# A nanobody against a DUF6922 protein

The starting design is a 114-residue nanobody whose CDR loops rest on a largely helical surface of a DUF6922 domain-containing protein from the Parcubacteria group. All structures and binding changes here come from a model's assessment of each variant, not from measurement.

Target sequence: MAMSKHLKATPSRKIPKELAPLFWSYRTDDLDIEKDRRVITEQTINYGTWAQWQWLARTYGKKMVRDTLSQTPKTAIRPGALTLASLIFDIQ

Starting nanobody: QVQLVESGGGLVQAEGSLRLSCLVSGDIFGFLLLGWYRQAPGKQREFVARIVFDDSIKYADSVRGRFTISKDNSKKTLYLQMGSLQPEDTAVYYCRLIGGRDYWGQGTQVTVSS

Numbering is sequential along each chain, with no antibody scheme. The binder's CDR1 lies against the target's Trp53, Gln54, Leu87 and Ile88, and CDR3 against the target's Trp50 and Leu84. CDR2 stretches from the target's Lys62 to its Asp90, while the binder's framework Phe47 touches the target's Leu87.

Each round makes replacements in the binder and compares the result with the parent sequence, the best design up to that point.

## CDR3 and the target's Trp50

What does G99E/G100L/R101Q do in round 1? The predicted effect is strongly negative. In the parent, binder Gly99 and Gly100 only graze the target's Trp50, Ala51 and Gln54, and binder Arg101 brushes that same tryptophan. The variant has no reliable pose. Filling both glycine positions while removing a positive charge could alter the loop, but these faint contacts offer no firm explanation.

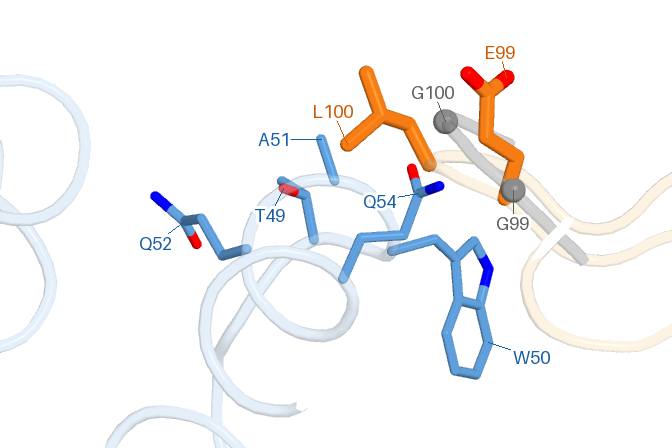
G99E and G100L, laid onto the parent's pose near the target's Trp50, Ala51 and Gln54, with old side chains gray, new ones orange and target residues blue. Throughout, dashed lines are the polar contacts of just the one model drawn; only those that persist from model to model count as bonds in the text.

How does F53I/G99E compare in round 2? It is heavily disfavored by the calculation. The binder's Phe53, in CDR2, lies against the target's Ala57, Lys62, Ile88 and Phe89. Isoleucine is also hydrophobic, but shorter and branched near the backbone. With the CDR3 glutamate added too, the model cannot place the binder convincingly, and neither replacement can be singled out.

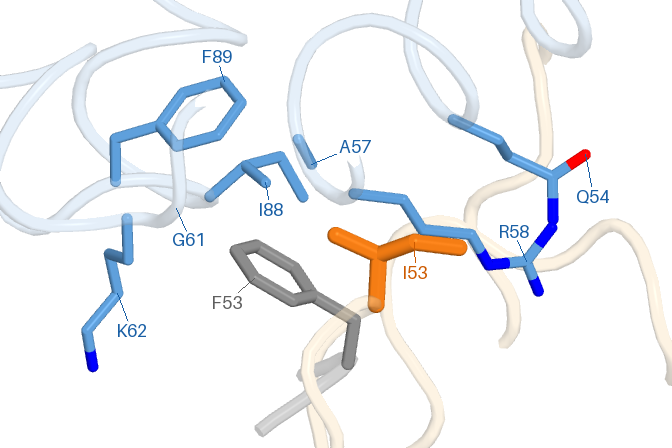
F53I beside the target's Ala57, Lys62, Ile88 and Phe89.

And I98M/D102W, in round 3? This pair is expected to reduce affinity sharply. Binder Ile98 nestles against the target's Trp50 and Leu84, and binder Asp102 also meets the tryptophan. A flexible methionine and a bulky indole might seem suited to such nonpolar neighbors, yet no dependable pose emerges. Shape may matter more here than added hydrophobic surface.

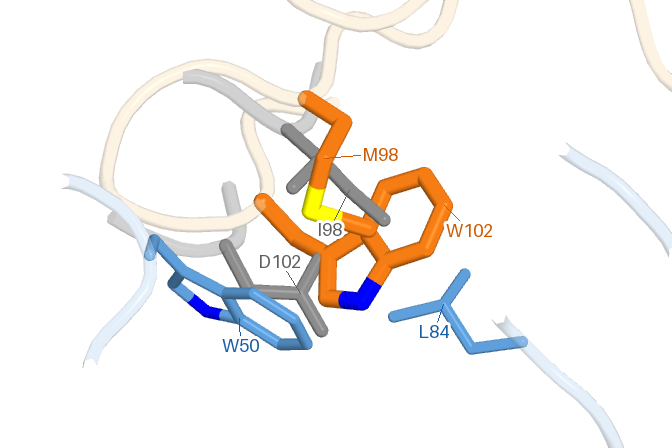
I98M and D102W with the target's Trp50 and Leu84.

## CDR2, from the target's Asp90 to its Lys62

Round 4 tries R50K/G99S: what follows? The variant is far inferior by the score. The binder's Arg50 leans on the target's Leu87, hydrogen-bonds to its backbone and forms a salt bridge with the target's Asp90. Lysine keeps the charge but lacks arginine's broad hydrogen-bonding head. The pose becomes uncertain, although the serine in CDR3 could equally be responsible.

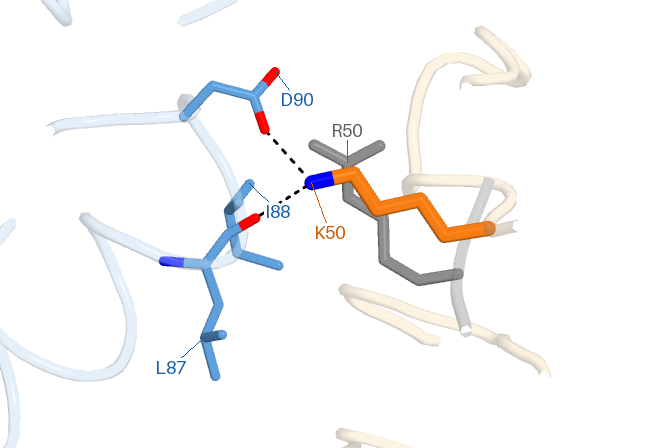
R50K near the target's Leu87, Ile88 and Asp90.

What happens with R50S/D54G/G100T in round 5? The combination is predicted to be highly deleterious, and no settled arrangement is found. It removes the side chains that pair binder Arg50 with target Asp90 and binder Asp54 with target Lys62, while putting a branched residue into CDR3. Lost charge pairing is one possible cause, though the loop change confounds it.

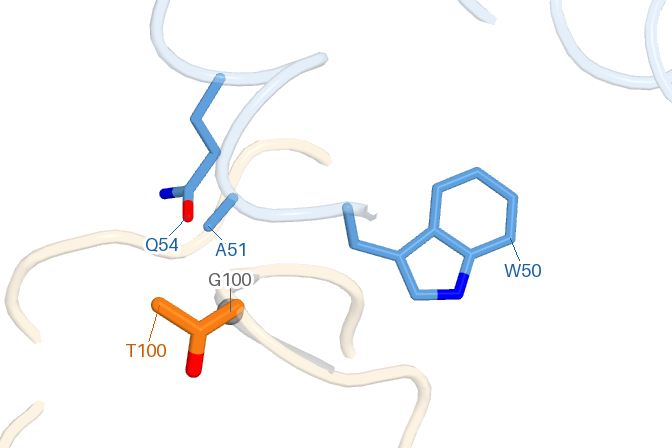
G100T, overlaid on the parent's pose, with the target's Trp50, Ala51 and Gln54.

How does round 6 turn out with F53Q/R101W? The calculation strongly disfavors it and gives no trustworthy pose. Glutamine brings a polar amide to the position facing the target's Ile88 and Phe89, plausibly a poor match for those oily side chains. Meanwhile, tryptophan takes the place of a charged CDR3 residue that hardly reaches the target.

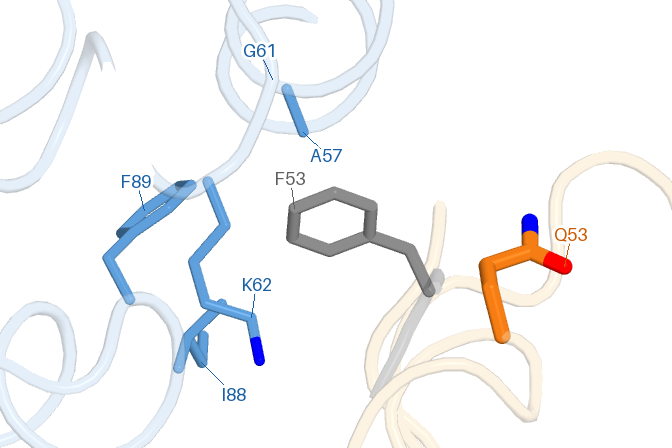
F53Q, superimposed on the parent's pose, near the target's Lys62, Ile88 and Phe89.

Where does G30Q/R50Y/G100I stand in round 7? Far below the parent, by the score. In CDR1, binder Gly30 hydrogen-bonds through its backbone to the target's Gln54, and glutamine would restrict the shapes that backbone can take. Tyrosine cannot make the arginine's salt bridge, and isoleucine adds bulk to CDR3. Without a credible pose, these possibilities cannot be separated.

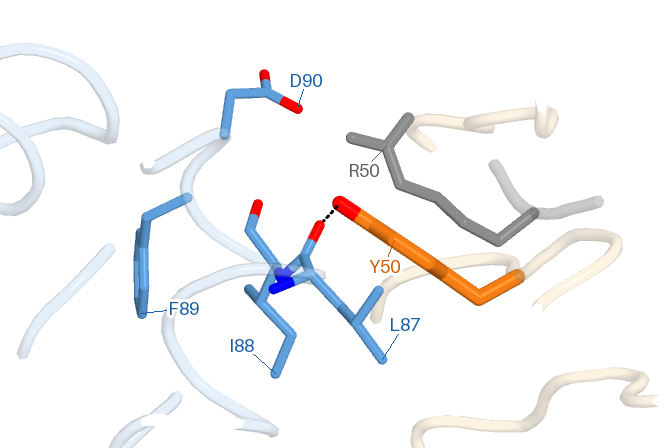
R50Y alongside the target's Leu87, Ile88 and Asp90.

What is the effect of F53L/G99T in round 8? A large reduction in affinity is expected. Leucine keeps nonpolar character opposite the target's Ile88 and Phe89 but gives up the flat ring, and threonine constrains a CDR3 position that was glycine. The binder's placement is left unresolved, so hydrophobicity at binder position 53 is apparently no guarantee.

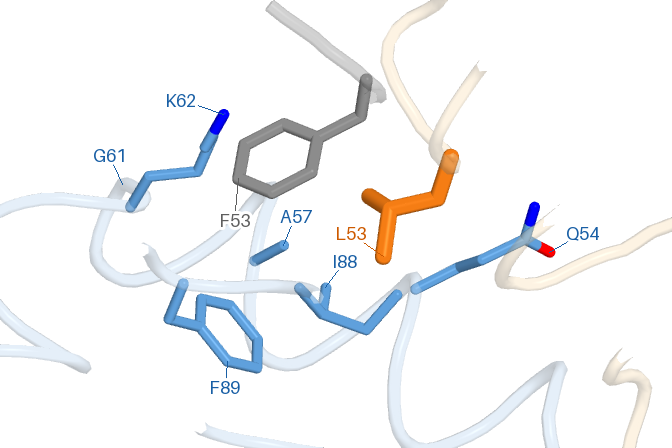
F53L with the target's Ala57, Lys62, Ile88 and Phe89.

How does S56T/R101L fare in round 9? Its predicted effect is markedly negative, with no convincing pose. The binder's Ser56 hydrogen-bonds to the target's Lys62, and threonine retains the necessary hydroxyl. Binder Arg101 has only a glancing contact to lose. The contacts explain little here, though the arginine might matter through its charge or the loop's shape.

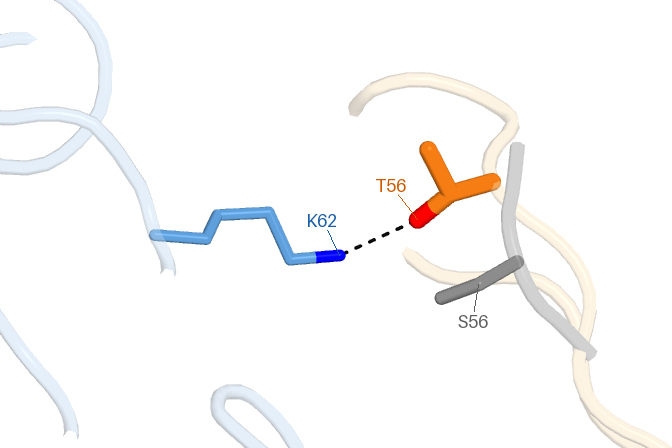
S56T next to the target's Lys62.

## The surface between the target's Trp50 and Leu87

What comes of F31Y/L32F/I98L in round 10? These replacements are predicted to be very deleterious. Binder Phe31 only skims the target's Gln54, but binder Leu32 sits against the target's Trp53 and Gln54, where a ring may be too large. Leucine at binder position 98 shifts the branch point facing the target's Trp50 and Leu84. Conservative as each change looks, together they yield no reliable pose.

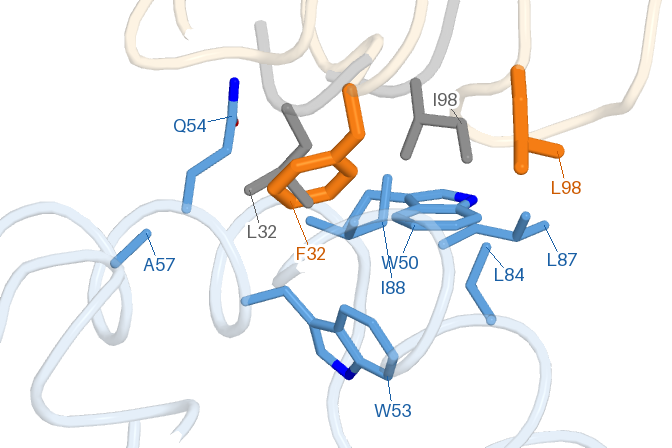
L32F and I98L among the target's Trp50, Trp53, Gln54 and Leu84.

What does R50M/G99E do in round 11? It is expected to enhance affinity greatly. Binder Met50 still rests on the target's Leu87, but the arginine's hydrogen bond and salt bridge are gone, and binder Leu33 also loses touch with that leucine. Binder Glu99 only brushes the target's Gln54.

The contacts do not readily explain the gain. An uncharged side chain may sit more comfortably by the target's Leu87, although serine and tyrosine did not help in their combinations. G99E also appeared in two disfavored variants, so the credit belongs to the pair. Both replacements enter the parent sequence.

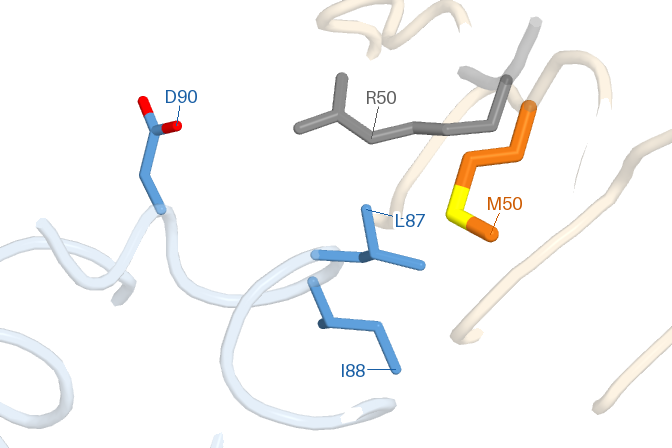
R50M by the target's Leu87, Ile88 and Asp90.

How does G100L/R101Q compare in round 12? It is far inferior to the new parent by the score. In that parent, the backbone of binder Gly100 hydrogen-bonds to the target's Ala51 backbone and to its Gln54. The variant has no well-defined pose. Leucine might disturb those bonds, or binder Arg101 may matter more than its light touch on the target's Trp50 suggests.

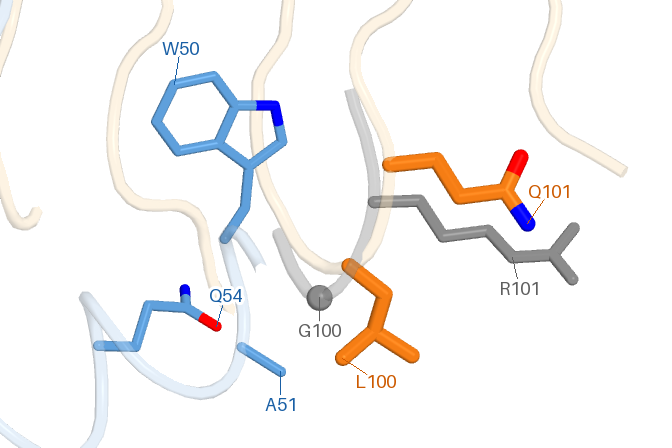
G100L and R101Q near the target's Trp50, Ala51 and Gln54.

## Around the target's Ile88 and Phe89

And F53I/R101Q, in round 13? The calculation disfavors it by a wide margin. Binder Ile53 keeps the target's Lys62, Ile88 and Phe89 but no longer reaches its Ala57. Binder Gln101 grazes the target's Trp50 as arginine did, and binder Leu32 gains contact with that tryptophan. Such small shifts hardly account for the drop, but every variant lacking Arg101 has scored poorly.

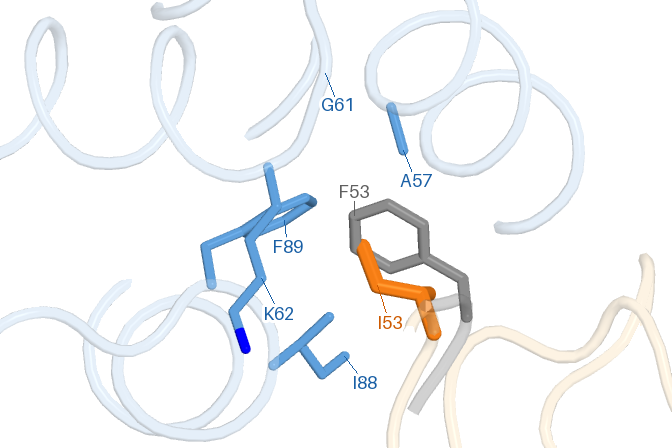
F53I near the target's Ala57, Lys62, Ile88 and Phe89.

Round 14 brings F53V/E99A/D102N: with what result? The predicted effect is strongly negative. Binder Val53 touches the target's Lys62 and Ile88 but loses its Ala57 and Phe89, suggesting that valine is too short to fill the site. Binder Ala99 and Asn102 keep their predecessors' contacts, and binder Lys58 now packs against the target's Asp90. The removal of two negative charges may also contribute.

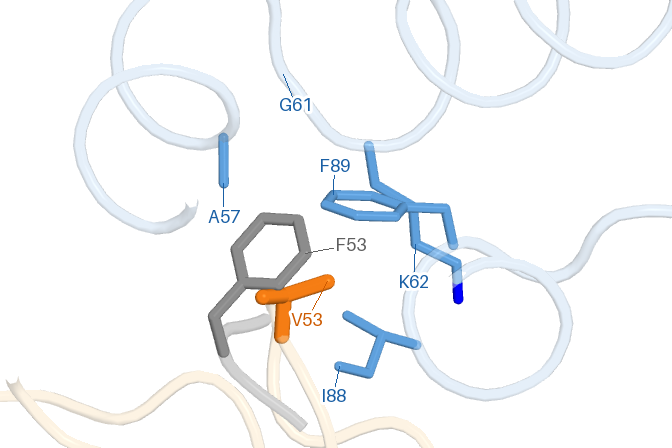
F53V with the target's Ala57, Lys62, Ile88 and Phe89.

What about F53L/K58N in round 15? Affinity is expected to fall steeply, and the model settles on no clear pose. In the parent, binder Lys58 forms a salt bridge with the target's Asp90, the partner Arg50 once had. Neutral asparagine cannot reproduce it. Leucine at binder position 53 was also part of round 8, however, so either replacement could be costly.

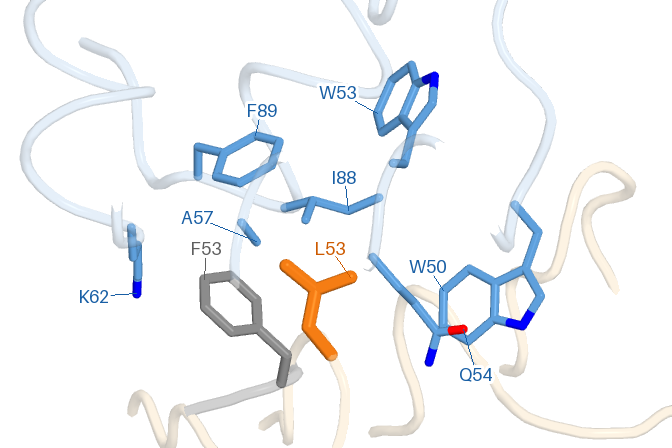
F53L amid the target's Trp53, Ala57, Lys62, Ile88 and Phe89.

How does F53M/R96S do in round 16? It is predicted to be severely deleterious, leaving the pose in doubt. Methionine offers the target's Ile88 and Phe89 a flexible chain instead of a rigid ring. Binder Arg96, at the base of CDR3, has only marginal contact with the target's Trp50 and Leu84, so any role it plays may lie in supporting the loop.

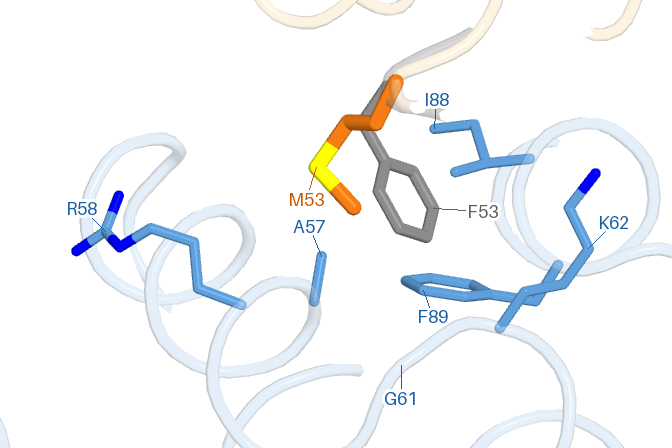
F53M, laid onto the parent's pose, by the target's Ala57, Lys62, Ile88 and Phe89.

What does M50G/F53I/G100L do in round 17? It is plainly favored by the calculation. Binder Gly50 gives up methionine's contact with the target's Leu87 and makes no lasting one of its own. Binder Ile53 holds the target's Lys62, Ile88 and Phe89 but misses its Ala57. Binder Leu100 packs on the target's Ala51 in place of glycine's backbone hydrogen bonds.

Elsewhere, binder Glu99 gains a backbone hydrogen bond to the target's Gln54, binder Leu32 reaches the target's Trp50, and binder Ile98 regains the target's Leu84, while binder Leu33 leaves the target's Ile88. Removing the side chain at binder position 50 may let the loops resettle, but no replacement is isolated. F53I and G100L were both disfavored in other company, which suggests that context matters. All three are carried forward.

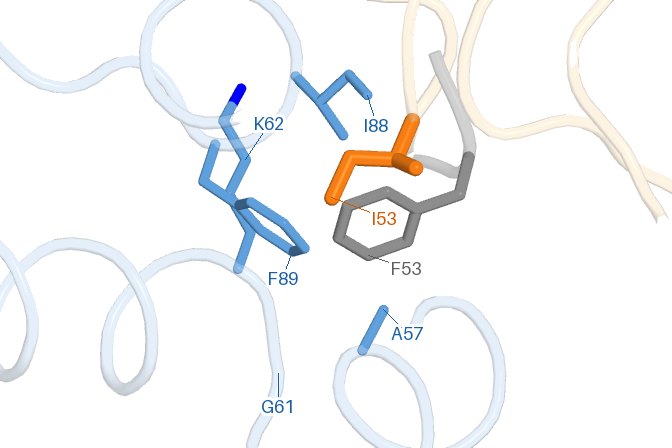
F53I against the target's Ala57, Lys62, Ile88 and Phe89.

## The whole interface

The best design overall is that of round 17, which differs from the start by R50G/F53I/G99E/G100L. It is far superior to the start by the score, although its predicted interface carries only moderate confidence.

Final nanobody: QVQLVESGGGLVQAEGSLRLSCLVSGDIFGFLLLGWYRQAPGKQREFVAGIVIDDSIKYADSVRGRFTISKDNSKKTLYLQMGSLQPEDTAVYYCRLIELRDYWGQGTQVTVSS

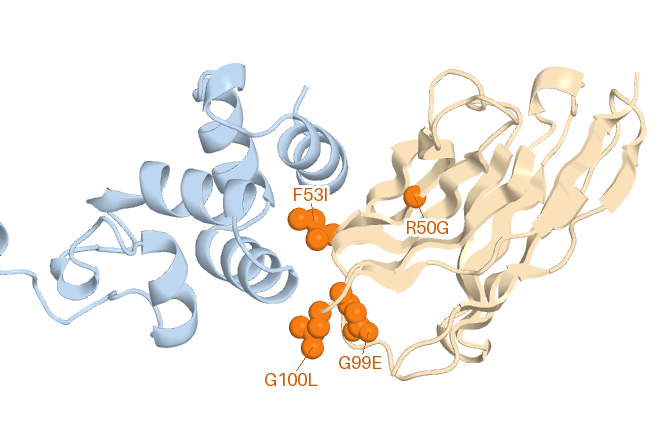
The final complex, with the target pale blue, the binder pale orange and side chains that differ from the start as orange spheres.

The predictions favor nonpolar cover across the target's helices. Binder Leu32 spans the target's Trp50, Trp53, Gln54 and Ile88, and binder Ile98 covers the target's Trp50 and Leu84. Binder Phe47 and Val52 meet the target's Leu87 and Ile88, respectively. Binder position 53 appears to need a hydrophobic side chain that reaches the target's Phe89, as phenylalanine and isoleucine do.

Polar partners complete the modelled interface: a hydroxyl at binder position 56 for the target's Lys62, and a positive charge at binder position 58 for the target's Asp90. In CDR3, the favored arrangement has the Glu99 backbone bonded to the target's Gln54, Leu100 on the target's Ala51 and Asp102 against the target's Trp50. Binder position 50 needs no charge, and the best design has no side chain there.

The calculations argue against replacing binder Arg96, Arg101 or Lys58, enlarging Leu32, altering Ile98 or Asp102, and putting valine, leucine, methionine or glutamine at position 53. Because every replacement was tried alongside others, these cautions are inferences from combinations.